Interviewer: Which surface does the binder cover? The target is an HTH lysR-type domain-containing protein from Pararhodobacter oceanensis: MNDAQRDYDIARLRTFVAIVKTGDLQAAAEQLKTSHAQVSVRLRSLEDHWGVELFKRTPSGMILTAAGAALLPKARAILAESNPNPIRKRHDPGG

The starting binder is a 124-residue nanobody: QVQLQESGGGLVQAGGSLRLSCAASEHTSSRGLAGWFRQAPGKEREFVAAIRWSNGSTYYADSVKGRFTISRDNAKRTQYLQMSSLKPEDTAVYYCAAGELKVISDESGVYDYWGQGTQVTVSS

Predicted complex (target, then binder):
């Protein structure tokens, strides 16, 4: 895997985590300093890559699916290893 | 550090109503996700309802849609579940839950904090 593909993979995971943290595509776009369209494209690309829906879209908003819930800890771990000296709020969660 | 405490459970006849409350020991830091789950004897814990603290967006399990309403009161650090048109099938221990995530989810694993549960019994 070359550096360009790895950078793209990381961008898609950052986009996923931003949607989870902010709750919607527009807020994620604002946090990432990019467009709503770019967020949508990255999310669709990630869902296509895994062959699953990470979110369901409803009239009341986006709903994280079981697949999305399973991906989240993995995405956080991958992103933490790409970010030197991560600051952790809970280094001992008690089990 | 967040502790959740449910109240308002009890015995009610079918067709009746109850309002469950869940108070948090401190204001949640994330303005994240609040939810209710329930567990009947011999069944797995199941999702009931969720609300996103920041904007009040809600999501309901199909089995309770139209009968239950989740709400929140930021000033009191409290979430509520108004239950109406209760059926014997709603008999369960009801758990309030809270999470730091802002996206709504019906998956119990994304909720970080849980109450001890309150019994709701619906008699026919």
């Amino acid at each position: 895997m070359n550096d360009a593909q790895r950078d793209y993979d990381i961008a898609r995971l950052r986009t996923f985590v931003a949607i989870v943290k902010t709750g919607d595509l527009q807020a994620a776009a604002e946090q990432l300093k990019t467009s709503h369209a770019q967020v949508s494209v990255r999310l669709r690309s990630l869902e296509d890559h895994w062959g699953v829906e990470l979110f369901k879209r409803t009239p009341s908003g986006m709903i994280l699916t079981a697949a999305g819930a399973a991906l989240l800890p993995k995405a956080r771990a991958i992103l933490a290893e790409s970010n030197p000296n991560p600051i952790r709020k809970r280094h001992d969660p008690g089990g | 550090q967040v502790q959740l405490q449910e109240s308002g459970g009890g015995l009610v006849q079918a067709g009746g109503s109850l309002r469950l409350s869940c108070a948090a020991s401190e204001h949640t830091s994330s303005r994240g996700l609040a939810g209710w789950f329930r567990q009947a004897p011999g069944k797995e814990r199941e999702f009931v309802a969720a609300i996103r603290w920041s904007n009040g967006s809600t999501y309901y399990a199909d089995s309770v849609k139209g009968r239950f309403t989740i709400s929140r009161d930021n000033a009191k650090r409290t979430q509520y579940l108004q239950m109406s048109s209760l059926k014997p099938e709603d008999t369960a221990v009801y758990y309030c839950a809270a999470g730091e995530l802002k996206v709504i989810s019906d998956e119990s694993g994304v909720y970080d904090y849980w109450g001890q549960g309150t019994q709701v019994t619906v008699s026919s």

Designer: It covers a largely nonpolar patch formed by the target's helical Val20 and Ala69 and its strand residues Phe55, Ile63 and Leu64. The nanobody's CDR3 loop lies across it, with CDR2 alongside. Numbering runs sequentially along each chain, without an antibody scheme. All structures and binding effects here are computed predictions, not laboratory measurements.

Interviewer: The first step combines T58D, K102A and G109Q. Is that deleterious to binding?

Designer: No, it is predicted to be advantageous. In CDR3, Lys102 makes a backbone hydrogen bond with target Val20 and rests against Lys21 and Thr22. Ala102 keeps the Val20 bond and Thr22 contact while bonding to Lys21's backbone too. Gln109 reaches target Ala69, which glycine did not, as binder Val110 loses that contact. Asp58 keeps threonine's backbone bond to target Ser60. Removing a positive charge beside Lys21 may help, but that change is not isolated. All three enter the parent sequence, the best design so far, on which each step builds.

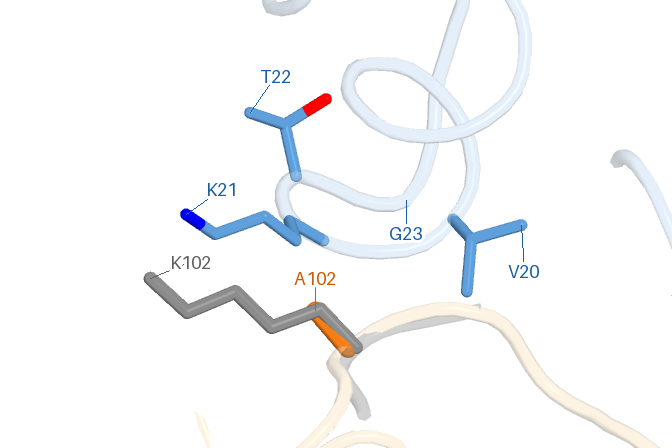
K102A is shown near target Val20, Lys21, Thr22 and Gly23, with the old side chain gray, the new one orange and target residues blue. Each close-up shows one of several predicted models, with close polar atoms joined by dashes; a bond that most other predictions lack is treated as absent in the text.

Interviewer: Does the nanobody bind better with L101V?

Designer: Yes, better in the prediction. Leu101 in CDR3 touches target Val20 and Lys21, whereas valine touches only Val20, and binder Ser105 now settles against target Leu64. A shorter hydrophobic side chain may let the loop sit more comfortably. The change is kept.

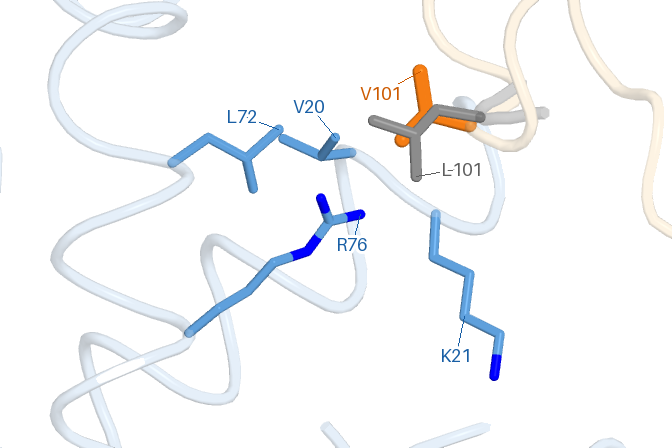
L101V is shown with target Val20, Lys21, Leu72 and Arg76.

Interviewer: Do D58T and D106N weaken or strengthen binding?

Designer: Neither; predicted binding is steady. Binder position 58 bonds to target Ser60 through its backbone, which either residue supplies, and position 106 only grazes target Leu64, charged or not. The parent sequence stays.

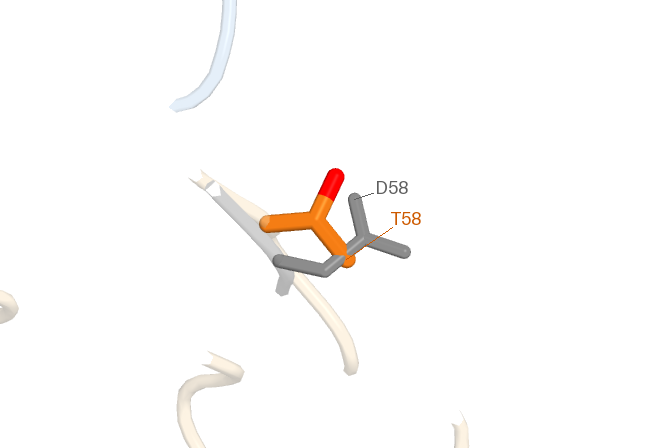
D58T is shown, with no target residue close enough to draw.

Interviewer: Does S57I cost anything in binding?

Designer: No cost; modelled binding holds. In CDR2, Ser57 hardly reaches target Ser60, while isoleucine lies against it. However, binder Arg52 loses its hydrogen bond to target Thr22 and its salt bridge with Asp24. Gain and loss may cancel, and the change is not kept.

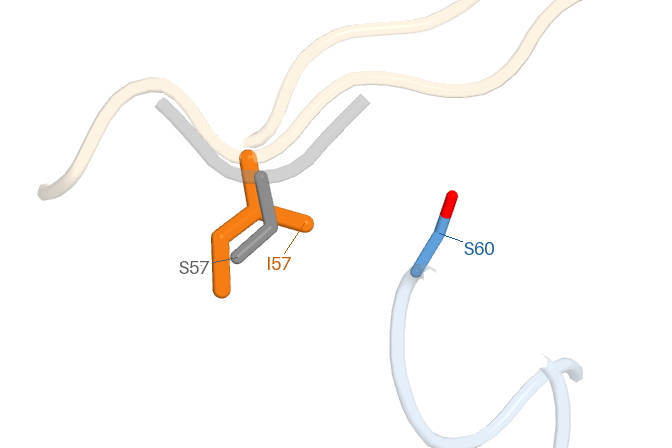
S57I is shown beside target Ser60.

Interviewer: Is Y59I deleterious?

Designer: Yes, it is predicted to be. Tyr59 in CDR2 lies against the target's Thr58 and Ile63. Isoleucine retains only Ile63, and binder Ile104 loses its own contact with that residue. The broad ring may support packing that a branched side chain disturbs. Tyrosine stays.

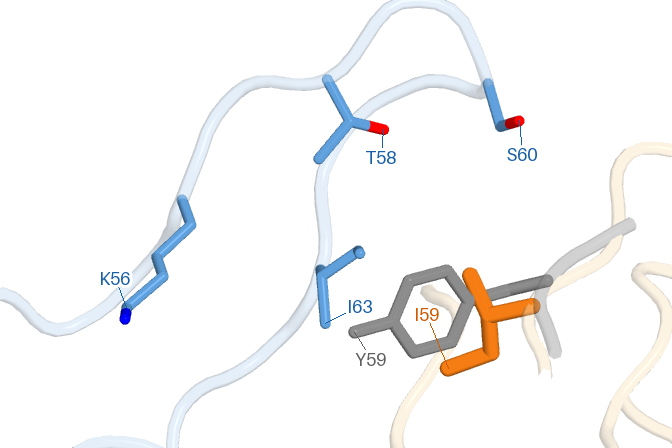
Y59I is shown with target Lys56, Thr58, Ser60 and Ile63.

Interviewer: Is binding better with D58T alone?

Designer: No, it is computed to be about the same. The backbone bond to target Ser60 persists, suggesting that the first step's gain owes little to this position. The parent sequence retains Asp58.

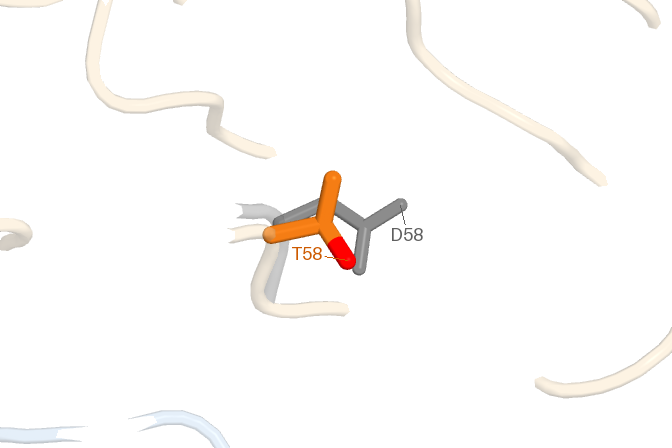
D58T appears alone, with no target residue within drawing range.

Interviewer: Does V101R weaken or strengthen binding?

Designer: It weakens predicted binding greatly. Arginine keeps valine's contact with target Val20 and reaches Leu72, but brings its positive charge close to target Arg76. Repulsion probably outweighs the added packing, so valine remains.

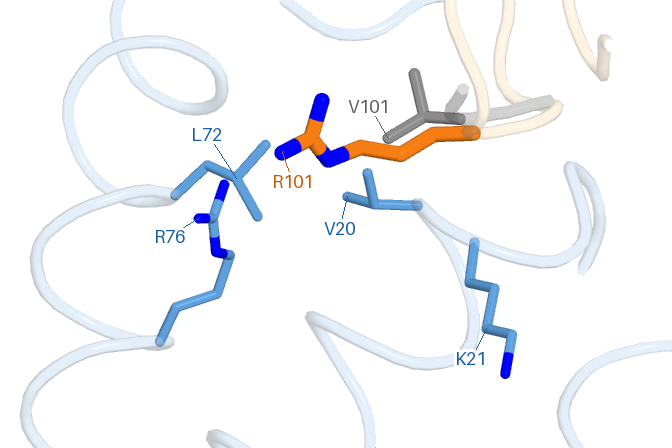
V101R is shown with target Val20, Lys21, Leu72 and Arg76.

Interviewer: Do I104L and S105T cost us anything?

Designer: No, the pair gains binding in the prediction. Leu104, like isoleucine, sits against target Ile63 and pairs its backbone with Leu64's. Thr105 keeps serine's hydrogen bond to the Leu64 backbone but loses the packing there. Elsewhere, binder Val101 gains contact with target Lys21, and binder Arg52 loses a bond to target Gly23. These exchanges do not clearly explain the gain. Both changes enter the parent sequence.

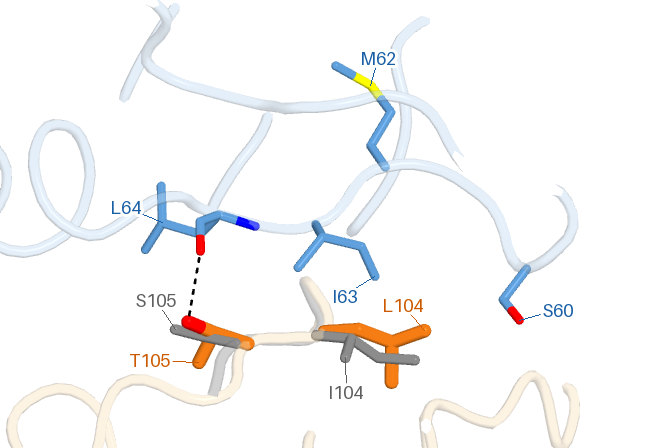
I104L and S105T are shown with target Ser60, Met62, Ile63 and Leu64.

Interviewer: Are E100M, A102G and V103S deleterious together?

Designer: Yes, severely so in the prediction. In the parent sequence, Glu100 only brushes target Lys21, Ala102 bonds to the backbone of Val20 and Lys21, and Val103 nestles among Val20, Phe55 and Leu64. The variant cannot be placed reliably, so its contacts are unknown. Glycine may loosen the loop, and serine may suit that greasy patch poorly. None is kept.

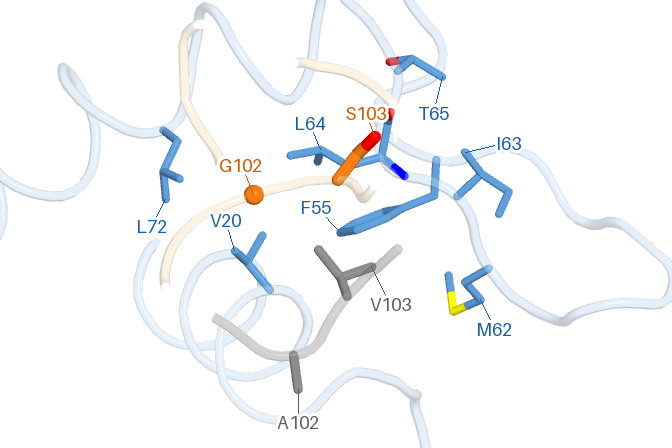
V103S and A102G are laid onto the parent's pose, with target Val20, Phe55, Leu64 and their neighbours.

Interviewer: Does the nanobody bind better with R52Y, D106Q and V110Y?

Designer: No, it is expected to bind far worse. In the parent sequence, Arg52 bonds to target Thr22 and pairs with Asp24, Asp106 skims target Leu64, and Val110 again touches target Ala69. No dependable arrangement emerges for the variant. Tyrosine cannot replace the salt bridge at 52 and may be too bulky at 110, but the causes cannot be separated. All three are dropped.

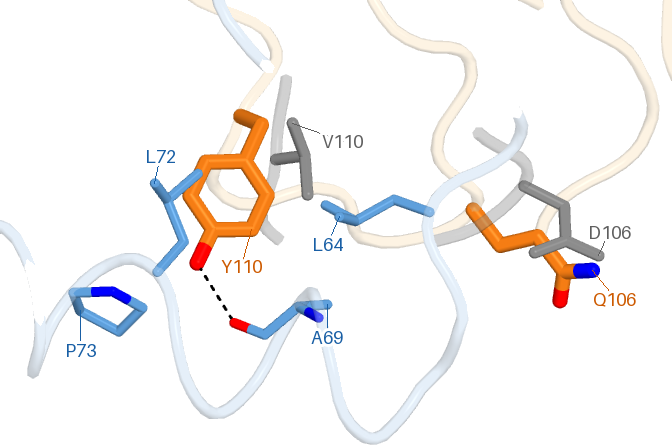
V110Y and D106Q are shown with target Leu64, Ala69, Leu72 and Pro73.

Interviewer: Does L104S weaken or strengthen binding?

Designer: It sharply weakens modelled binding. Serine keeps the backbone bond with target Leu64 but loses leucine's packing against Ile63. Binder Val103 picks up target Met62 and Ile63, while binder Val101 loses Lys21. Backbone pairing apparently needs a hydrophobic side chain to support it, so leucine stays.

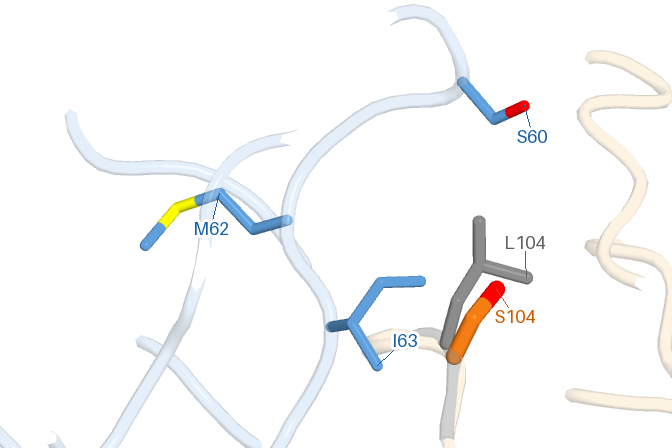
L104S is shown with target Ser60, Met62 and Ile63.

Interviewer: Is there a cost to A102K, L104F and V110I?

Designer: Yes, a large loss of binding is predicted. The parent residues touch target Thr22, Ile63 and Ala69 respectively, while the variant's placement is too uncertain to read contacts from. Each replacement is larger, so crowding is plausible, though no single change can be blamed. The parent sequence stands.

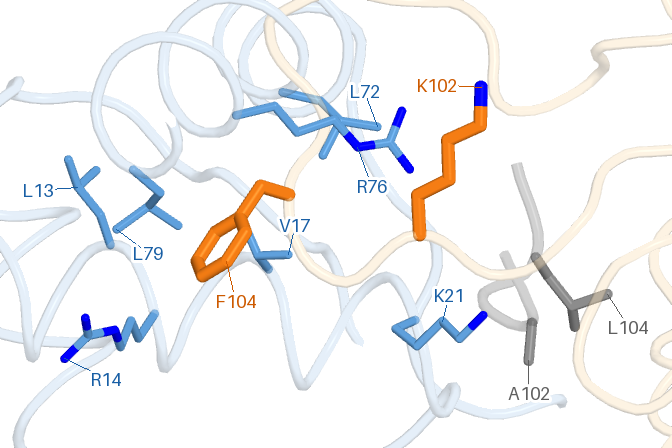
L104F and A102K are laid onto the parent's pose, with target residues including Val17, Lys21, Leu72 and Arg76.

Interviewer: Is L104G deleterious?

Designer: Yes, strongly, by the prediction. Glycine removes the side chain that covers target Ile63 and adds flexibility, and no trustworthy bound structure results. Together with the serine variant, this points to a need for nonpolar bulk here. Leucine remains.

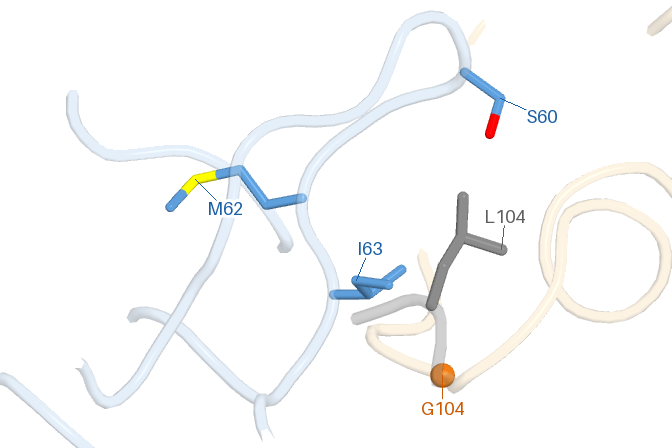
L104G is shown with target Ser60, Met62 and Ile63.

Interviewer: Is binding better with D58Q, A102H and E107D?

Designer: No, computed binding is worse. Gln58 keeps the backbone bond to target Ser60. His102 leans on target Lys21 but lacks alanine's backbone bond to it, and binder Val101 loses contact there. The shorter Asp107 holds target Ala69 but no longer reaches Ala66. Any of these losses could matter, and the changes are discarded.

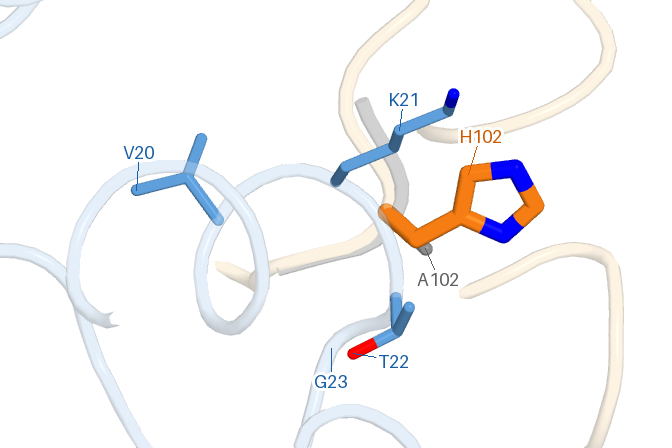
A102H is shown with target Val20, Lys21, Thr22 and Gly23.

Interviewer: Do Y59N and V103I weaken or strengthen binding?

Designer: Neither; it is steady in the prediction. Asn59 still touches target Ile63 but lacks the hydrogen bond that Tyr59 now makes to target Lys56. Ile103 keeps valine's contacts and adds target Gly23 and Met62. Fuller packing may offset the lost bond, or both changes may be neutral. Neither is carried forward.

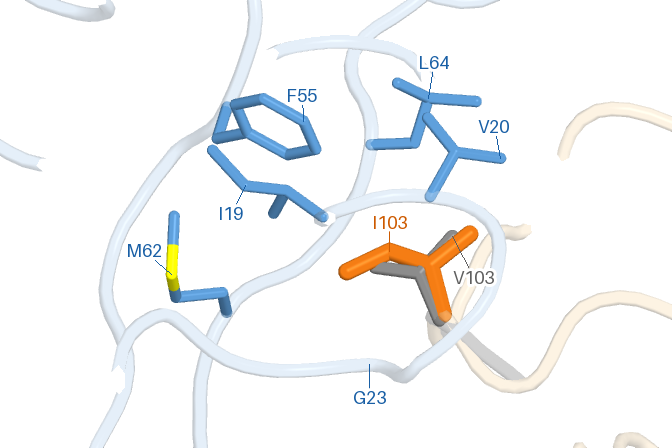
V103I is shown with target Ile19, Val20, Gly23, Phe55, Met62 and Leu64.

Interviewer: Do L104I and T105W cost anything?

Designer: Yes, predicted binding falls steeply. In the parent sequence, Leu104 covers target Ile63 and Thr105 bonds to Leu64's backbone; the variant has no reliable placement. Earlier designs accommodate Ile104, which casts suspicion on tryptophan, large and lacking a hydroxyl, though this step does not isolate it. Both are left out.

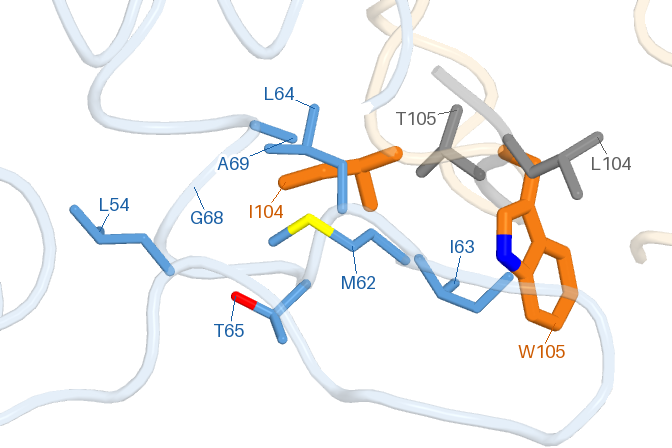
L104I and T105W are laid onto the parent's pose, with target residues including Ile63, Leu64, Thr65 and Ala69.

Interviewer: Which design is best overall?

Designer: The one carrying T58D, L101V, K102A, I104L, S105T and G109Q. It has a confidently modelled interface and is predicted to bind far better than the start: QVQLQESGGGLVQAGGSLRLSCAASEHTSSRGLAGWFRQAPGKEREFVAAIRWSNGSDYYADSVKGRFTISRDNAKRTQYLQMSSLKPEDTAVYYCAAGEVAVLTDESQVYDYWGQGTQVTVSS

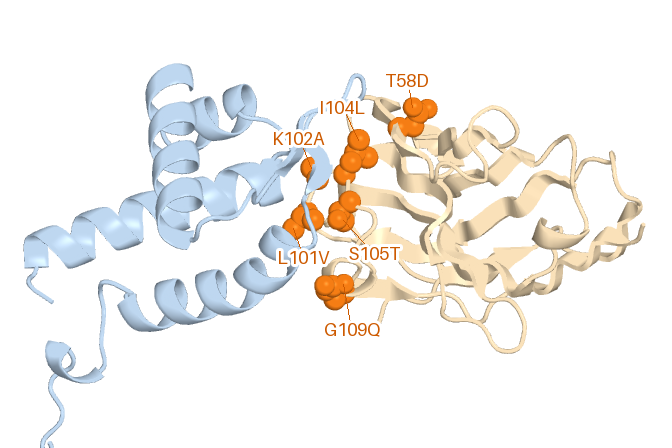
The final complex shows the target in pale blue and the binder in pale orange, with side chains that differ from the start as orange spheres.

Interviewer: What does this target want from a binder?

Designer: The predictions favor a CDR3 whose backbone at 102 to 104 hydrogen-bonds to target Val20, Lys21 and Leu64. They favor compact valine at 101, alanine at 102, valine or perhaps isoleucine at 103 against target Phe55, and an aliphatic side chain such as leucine at 104 over target Ile63. A small hydroxyl residue suits 105, and glutamate at 107 spans target Ala66 and Ala69. Of these preferences, only those at 101 and 104 rest on single changes.

In CDR2, the favored design keeps Arg52 beside target Asp24 and Tyr59 against target Ile63, while 58 accepts aspartate or threonine. The predictions argue against positive charge at 101 near target Arg76, serine or glycine at 104 and isoleucine at 59, and, less certainly, against bulky replacements at 102, 105 and 110.